Side-chain changes in a nanobody against a DUF2188 protein

The target was a DUF2188 domain-containing protein from Bacteroidota.

Target sequence: MPWYNGDYPPSYKNQPKYLRDKATEIANEVLKTTGNEGEAIATGLKQARKHFEHHPEEIPKNEK

Starting nanobody, numbered sequentially rather than by an antibody scheme: EVQLVESGGGLVQPGGSLTLSCAASGSISGFNIMAWYRQAPGKKRELVAGILLGTITKYMDSVKGRFTISRDNAKNSVYLQMNSLRAEDTAVYYCAAGKSFSFGDEEAYDYWGQGTLVTVSS

In silico complex, binder last:
Amino acid sequence: MPWYNGDYPPSYKNQPKYLRDKATEIANEVLKTTGNEGEAIATGLKQARKHFEHHPEEIPKNEK
Amino acid sequence: EVQLVESGGGLVQPGGSLTLSCAASGSISGFNIMAWYRQAPGKKRELVAGILLGTITKYMDSVKGRFTISRDNAKNSVYLQMNSLRAEDTAVYYCAAGKSFSFGDEEAYDYWGQGTLVTVSS
């Protein structure tokens, strides 16, 4: 089930908001594409971390 | 500004193969999504294949198992390997790239190529 309207996978609860939001966005697309919730959740977080590792300028200055 | 240029189109017999290439004028590492679209005369442009974050692929049903999208950041290029080509694959093929994380809308793609013609004819 996709996570919309500010919702997110429960396992993302303790992630910073910028990371949680990006991870959820990616997870929704992976879930739509593969139908596999576990894969979607894991891929979402992994790829969101990779994204901000390569684009640290996109991290909000007040969310470290 | 990035420019995308497709190549590799041409005339091929049914059952044949072609490899389309999409070369970018700059680094593609900043694009989250890249895709191939196609448009046959008189029809809407449709998503053929997409690649999200270099690993997550999506294909339209009629090309699954025949087409493969791939991305090479070192060469700033995206490829579409087309095997077992059919007459209905005849179209102009467009490369597209964007910073969105969704395959669904053409609005998700910030840059488009000019297209390369593929003709599958007996």

All structures and outcomes here were predicted by computer, and none was measured in an experiment.

Round 1 tried I56M in the nanobody's CDR2 loop, and the variant underperformed the starting design in silico. A branched side chain became a longer, more flexible one, but neither design could be placed reliably on the target, so no contacts explained the result. The start remained the incumbent, the design to beat.

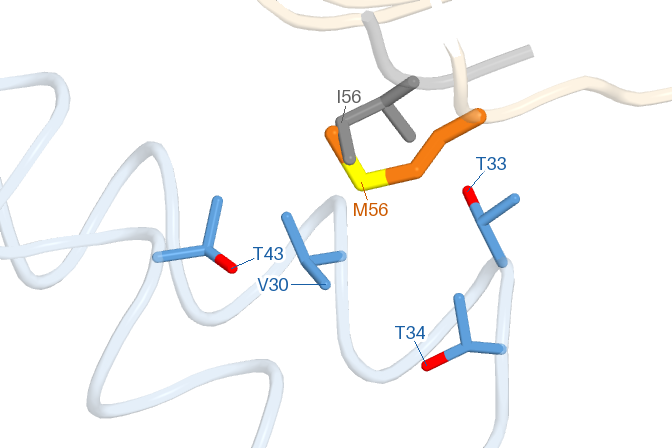
I56M with target residues V30, T33, T34 and T43, showing the old side chain in gray, the new one in orange and the target's residues in blue. Dashes in these pictures mark polar contacts in a single prediction; a bond that most other predictions lack is treated as absent in the text.

Round 2 made the change N32Y in CDR1, and predicted affinity was lower. Swapping a small amide for a large aromatic ring left the binding geometry uncertain, again with no contacts to interpret. The change was dropped.

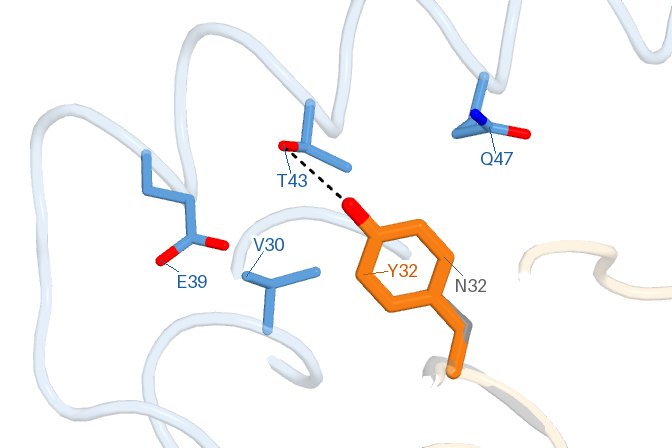
N32Y, with the old binder laid onto the new pose, beside target residues V30, E39, T43 and Q47.

Round 3, F101Y in CDR3, gave a better predicted binder. Tyrosine adds only a hydroxyl to phenylalanine, yet the nanobody now took up a defined position, with Y101 resting against target I26 and hydrogen bonding to target H51. A ring with a polar tip plausibly suited this mix of nonpolar and polar neighbors. The variant became the incumbent.

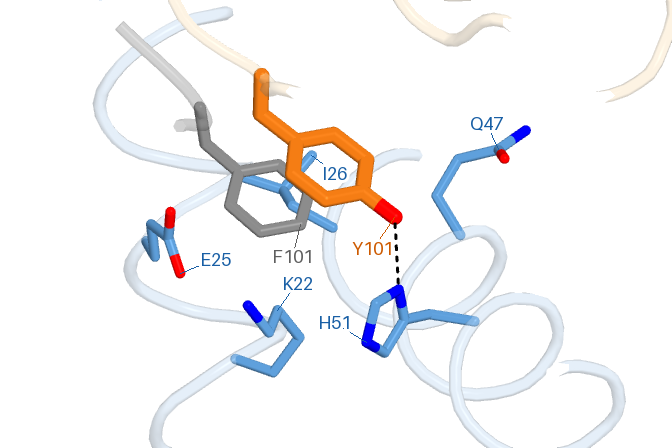
F101Y with target residues K22, E25, I26, Q47 and H51.

Round 4 introduced F103V, also in CDR3, and outperformed the incumbent in silico by a wide margin. F103 had lain against target T33, whereas the smaller valine only grazed T33 and nearby E29. The gains came elsewhere: binder L52 met target V30, and binder Y101 gave up its bond to target H51 while settling against target E25 and E29. The bulky phenylalanine may have kept the neighboring residues from seating on the helix. F103V was carried forward with F101Y.

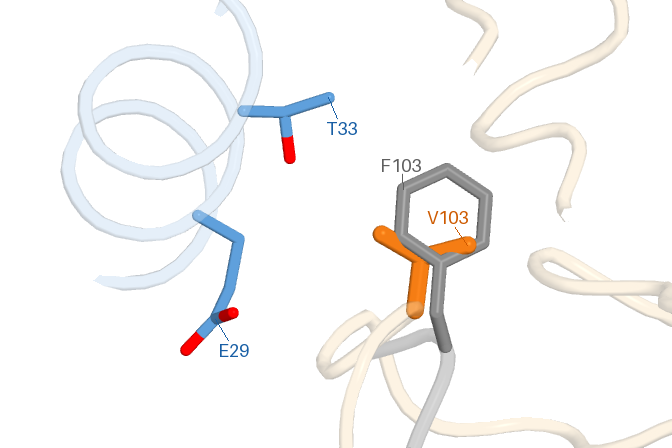
F103V with target residues E29 and T33.

Round 5, D105S, left predicted affinity essentially unchanged. Neither side chain at this CDR3 position made lasting contact with the target, which probably explains why removing a negative charge mattered so little. The incumbent kept D105.

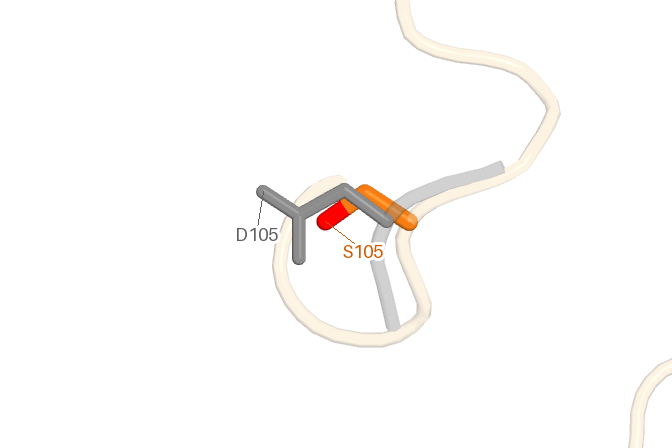
D105S, with no target residue near enough to be drawn.

Round 6 tested L52F in CDR2 and produced a much poorer predicted binder. Phenylalanine touched the same target residues as leucine, E29 and V30, but the contacts of CDR3 shifted. Binder Y101 lost target E25 and E29 and returned to its bond with target H51, while binder S102 lost a hydrogen bond to target E29. The extra bulk seems to have disturbed the adjacent loop's fit, and L52 stayed.

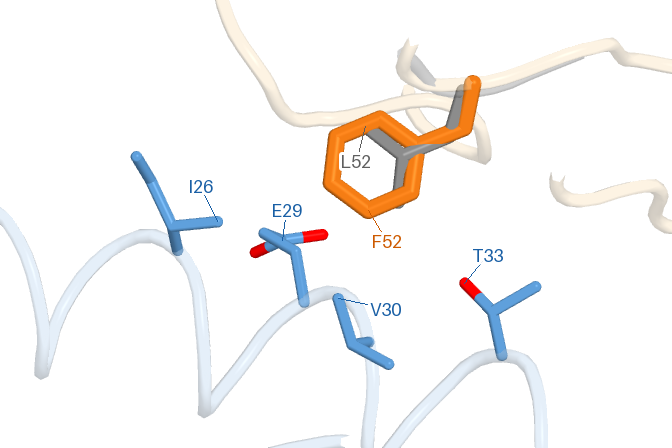
L52F with target residues I26, E29, V30 and T33.

Round 7 brought S102D to CDR3, and predicted affinity fell sharply. The serine had hydrogen bonded to target E29, whereas aspartate pressed a negative charge against that negative glutamate. Repulsion likely outweighed both a new salt bridge to target K32 and added contact between binder V103 and target T33. The serine was retained.

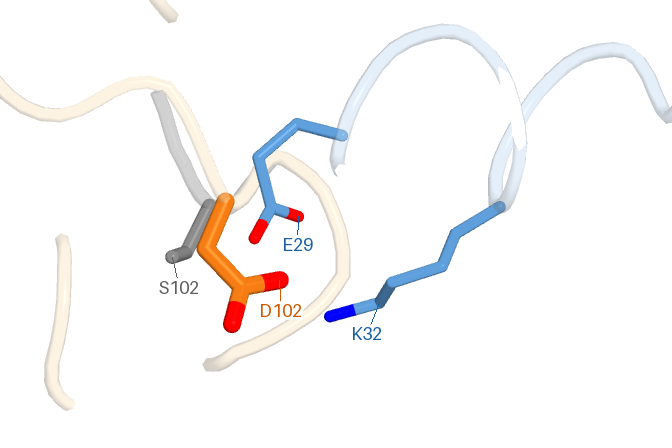
S102D with target residues E29 and K32.

Round 8, Y101H, substantially underperformed in silico. Tyrosine had stretched along target K22, E25, I26 and E29, but histidine reached only the latter two. Although binder V103 gained contact with target T33, the smaller ring apparently covered too little of the helix. The incumbent stood.

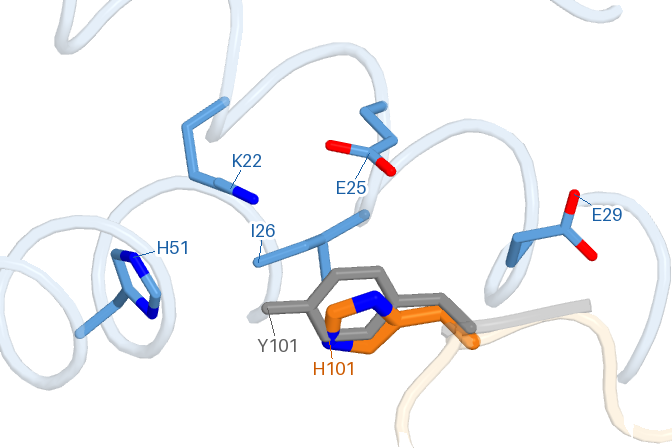
Y101H with target residues K22, E25, I26, E29 and H51.

Round 9 tried Y101N, which made a far poorer predicted binder. With a short amide replacing the ring that had lain along the target helix, the nanobody no longer had a dependable placement. That suggested Y101 helped anchor the whole interface, and it was kept.

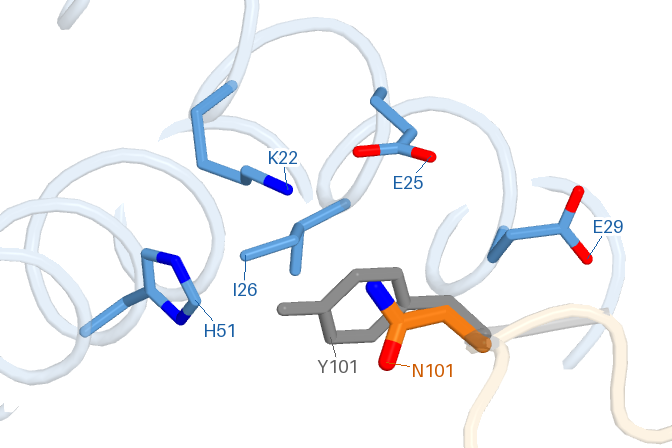
Y101N with target residues K22, E25, I26, E29 and H51.

Round 10 made the change L53F in CDR2, and predicted affinity was higher. Leucine had contacted only target Q47, while phenylalanine also reached target I26 and T43. Binder V103 gained contact with target T33, and binder L52 lost its contact with target E29. The broad ring probably filled space between helical segments of the target that leucine could not span. L53F joined F101Y and F103V in the incumbent.

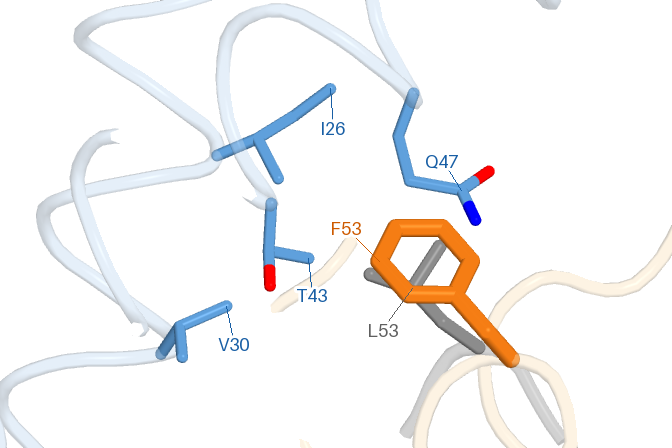
L53F with target residues I26, V30, T43 and Q47.

Round 11, Y101R, fell far short of the new incumbent in silico. Arginine still leaned on target I26 and E29 and formed a salt bridge with target E25, and binder I56 picked up target E39. However, the arginine also sat close to the positive charge of target K22. That repulsion and the loss of the aromatic ring may have cost more than the salt bridge returned, and the change was discarded.

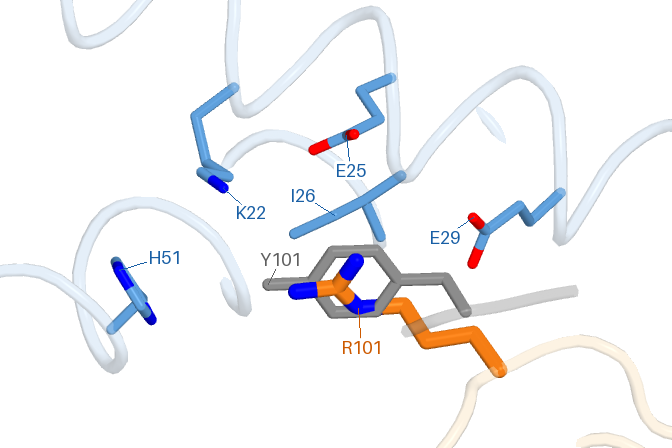
Y101R with target residues K22, E25, I26, E29 and H51.

Round 12 tested S102H, and predicted affinity was much lower. Histidine preserved the hydrogen bond to target E29 and also lay against that residue, while binder V103 lost its hold on target T33. These modest differences did not fully explain so large a drop, though a ring may be awkward where a small serine fitted. S102 remained.

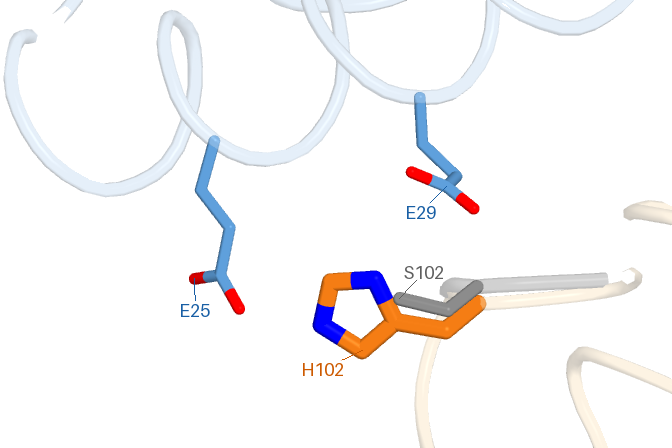
S102H with target residues E25 and E29.

Round 13, Y101K, yielded a much poorer predicted binder. Lysine kept target I26 and E29 but lost K22 and E25, and the hydrogen bond from binder S102 to target E29 disappeared. Binder I56 gained target E39, as it had with the arginine. A slender, flexible chain appeared to be no substitute for the flat face of tyrosine, so the incumbent held.

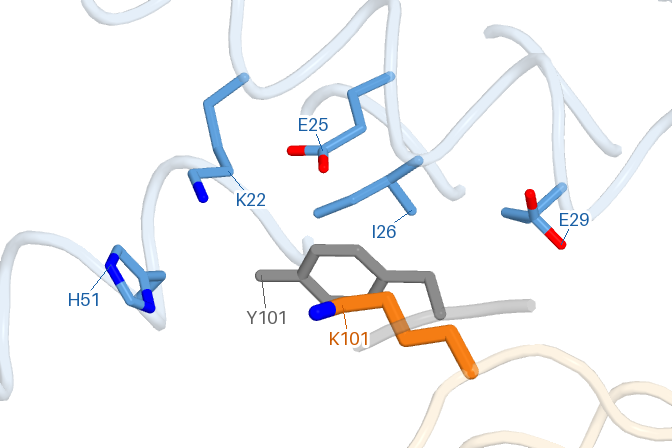
Y101K with target residues K22, E25, I26, E29 and H51.

Round 14 introduced Y101W, which underperformed heavily in silico. Tryptophan covered target K22, E25, I26 and E29, just as tyrosine had, and added a hydrogen bond to E25. Next door, however, binder S102 lost its bond to target E29. The larger ring may have nudged the loop out of position, so that a residue with good contacts of its own still harmed the design. Tyrosine stayed.

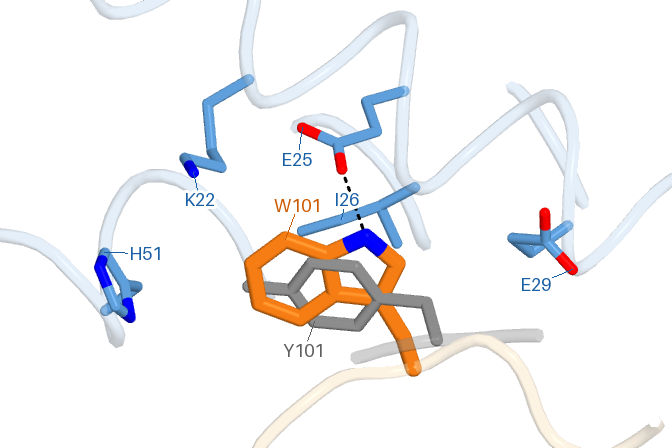
Y101W with target residues K22, E25, I26, E29 and H51.

Round 15 tried F53T, and predicted affinity dropped steeply. Threonine retained target Q47 but no longer reached I26 or T43. Binder L52 regained target E29, yet in CDR3, Y101 lost target K22 and E25, and V103 lost target T33. As with leucine earlier, a smaller side chain seemed unable to bridge this part of the surface. F53 was kept.

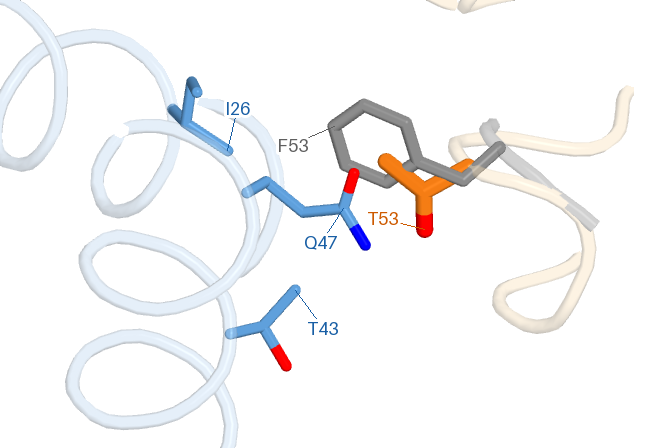
F53T with target residues I26, T43 and Q47.

Round 16, K58N in CDR2, performed about as well as the incumbent in silico. Lysine and asparagine each only brushed target T33, consistent with a position on the rim where length and charge counted for little. The change was not adopted.

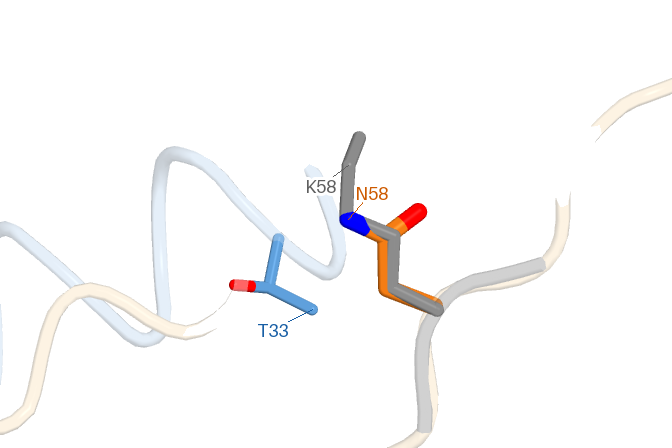
K58N with target residue T33.

Round 17 made the change Y101G, and the result was a far poorer predicted binder. Without a side chain, the position traded its coverage of the helix for a backbone hydrogen bond to target E29. Binder S102 lost its own bond to that glutamate and met target K32. Binder I56 left target T33, while binder K58 moved against that threonine and bonded to its backbone. These new contacts apparently could not replace the ring, and the incumbent was unchanged.

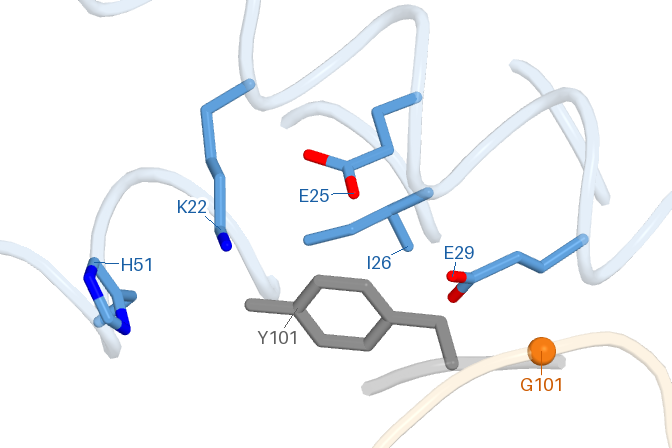
Y101G with target residues K22, E25, I26, E29 and H51.

The best design overall came from round 10 and carried L53F, F101Y and F103V. It was a far better predicted binder than the start, with a confidently modelled interface.

Its sequence: EVQLVESGGGLVQPGGSLTLSCAASGSISGFNIMAWYRQAPGKKRELVAGILFGTITKYMDSVKGRFTISRDNAKNSVYLQMNSLRAEDTAVYYCAAGKSYSVGDEEAYDYWGQGTLVTVSS

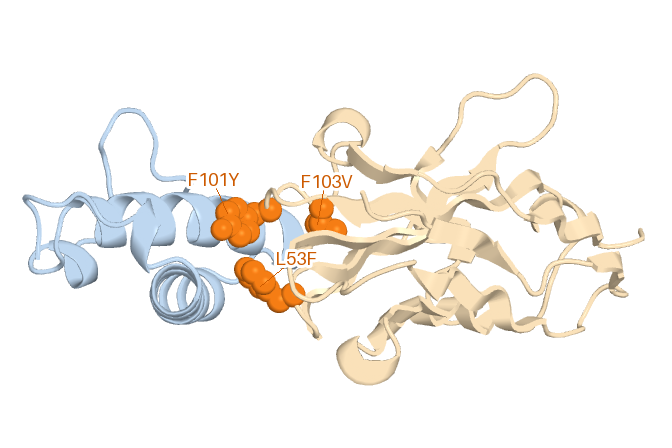
The whole final complex, with the target in pale blue, the binder in pale orange and the side chains that differ from the start as orange spheres.

Against this helical surface, the predictions favored a binder built around two aromatic residues. Tyrosine at 101 lay along target K22, E25, I26 and E29 and beat every alternative tried, whether smaller, larger or positively charged. Phenylalanine at 53 spanned target I26, T43 and Q47, where leucine and threonine fell short. In support, binder I56 rested on target V30 and T33, a small serine at 102 hydrogen bonded to target E29, and a compact valine at 103 sat against target T33.

The predictions disfavored the bulkier rings tried at binder positions 52, 102 and 103, as well as a negative charge beside target E29, and were indifferent to the changes tried at binder positions 58 and 105. An extra salt bridge or hydrogen bond was not enough when it came with a nearby like charge or cost a neighbor its contact. The favored pattern was broad rings at binder positions 53 and 101, with modest side chains beside them.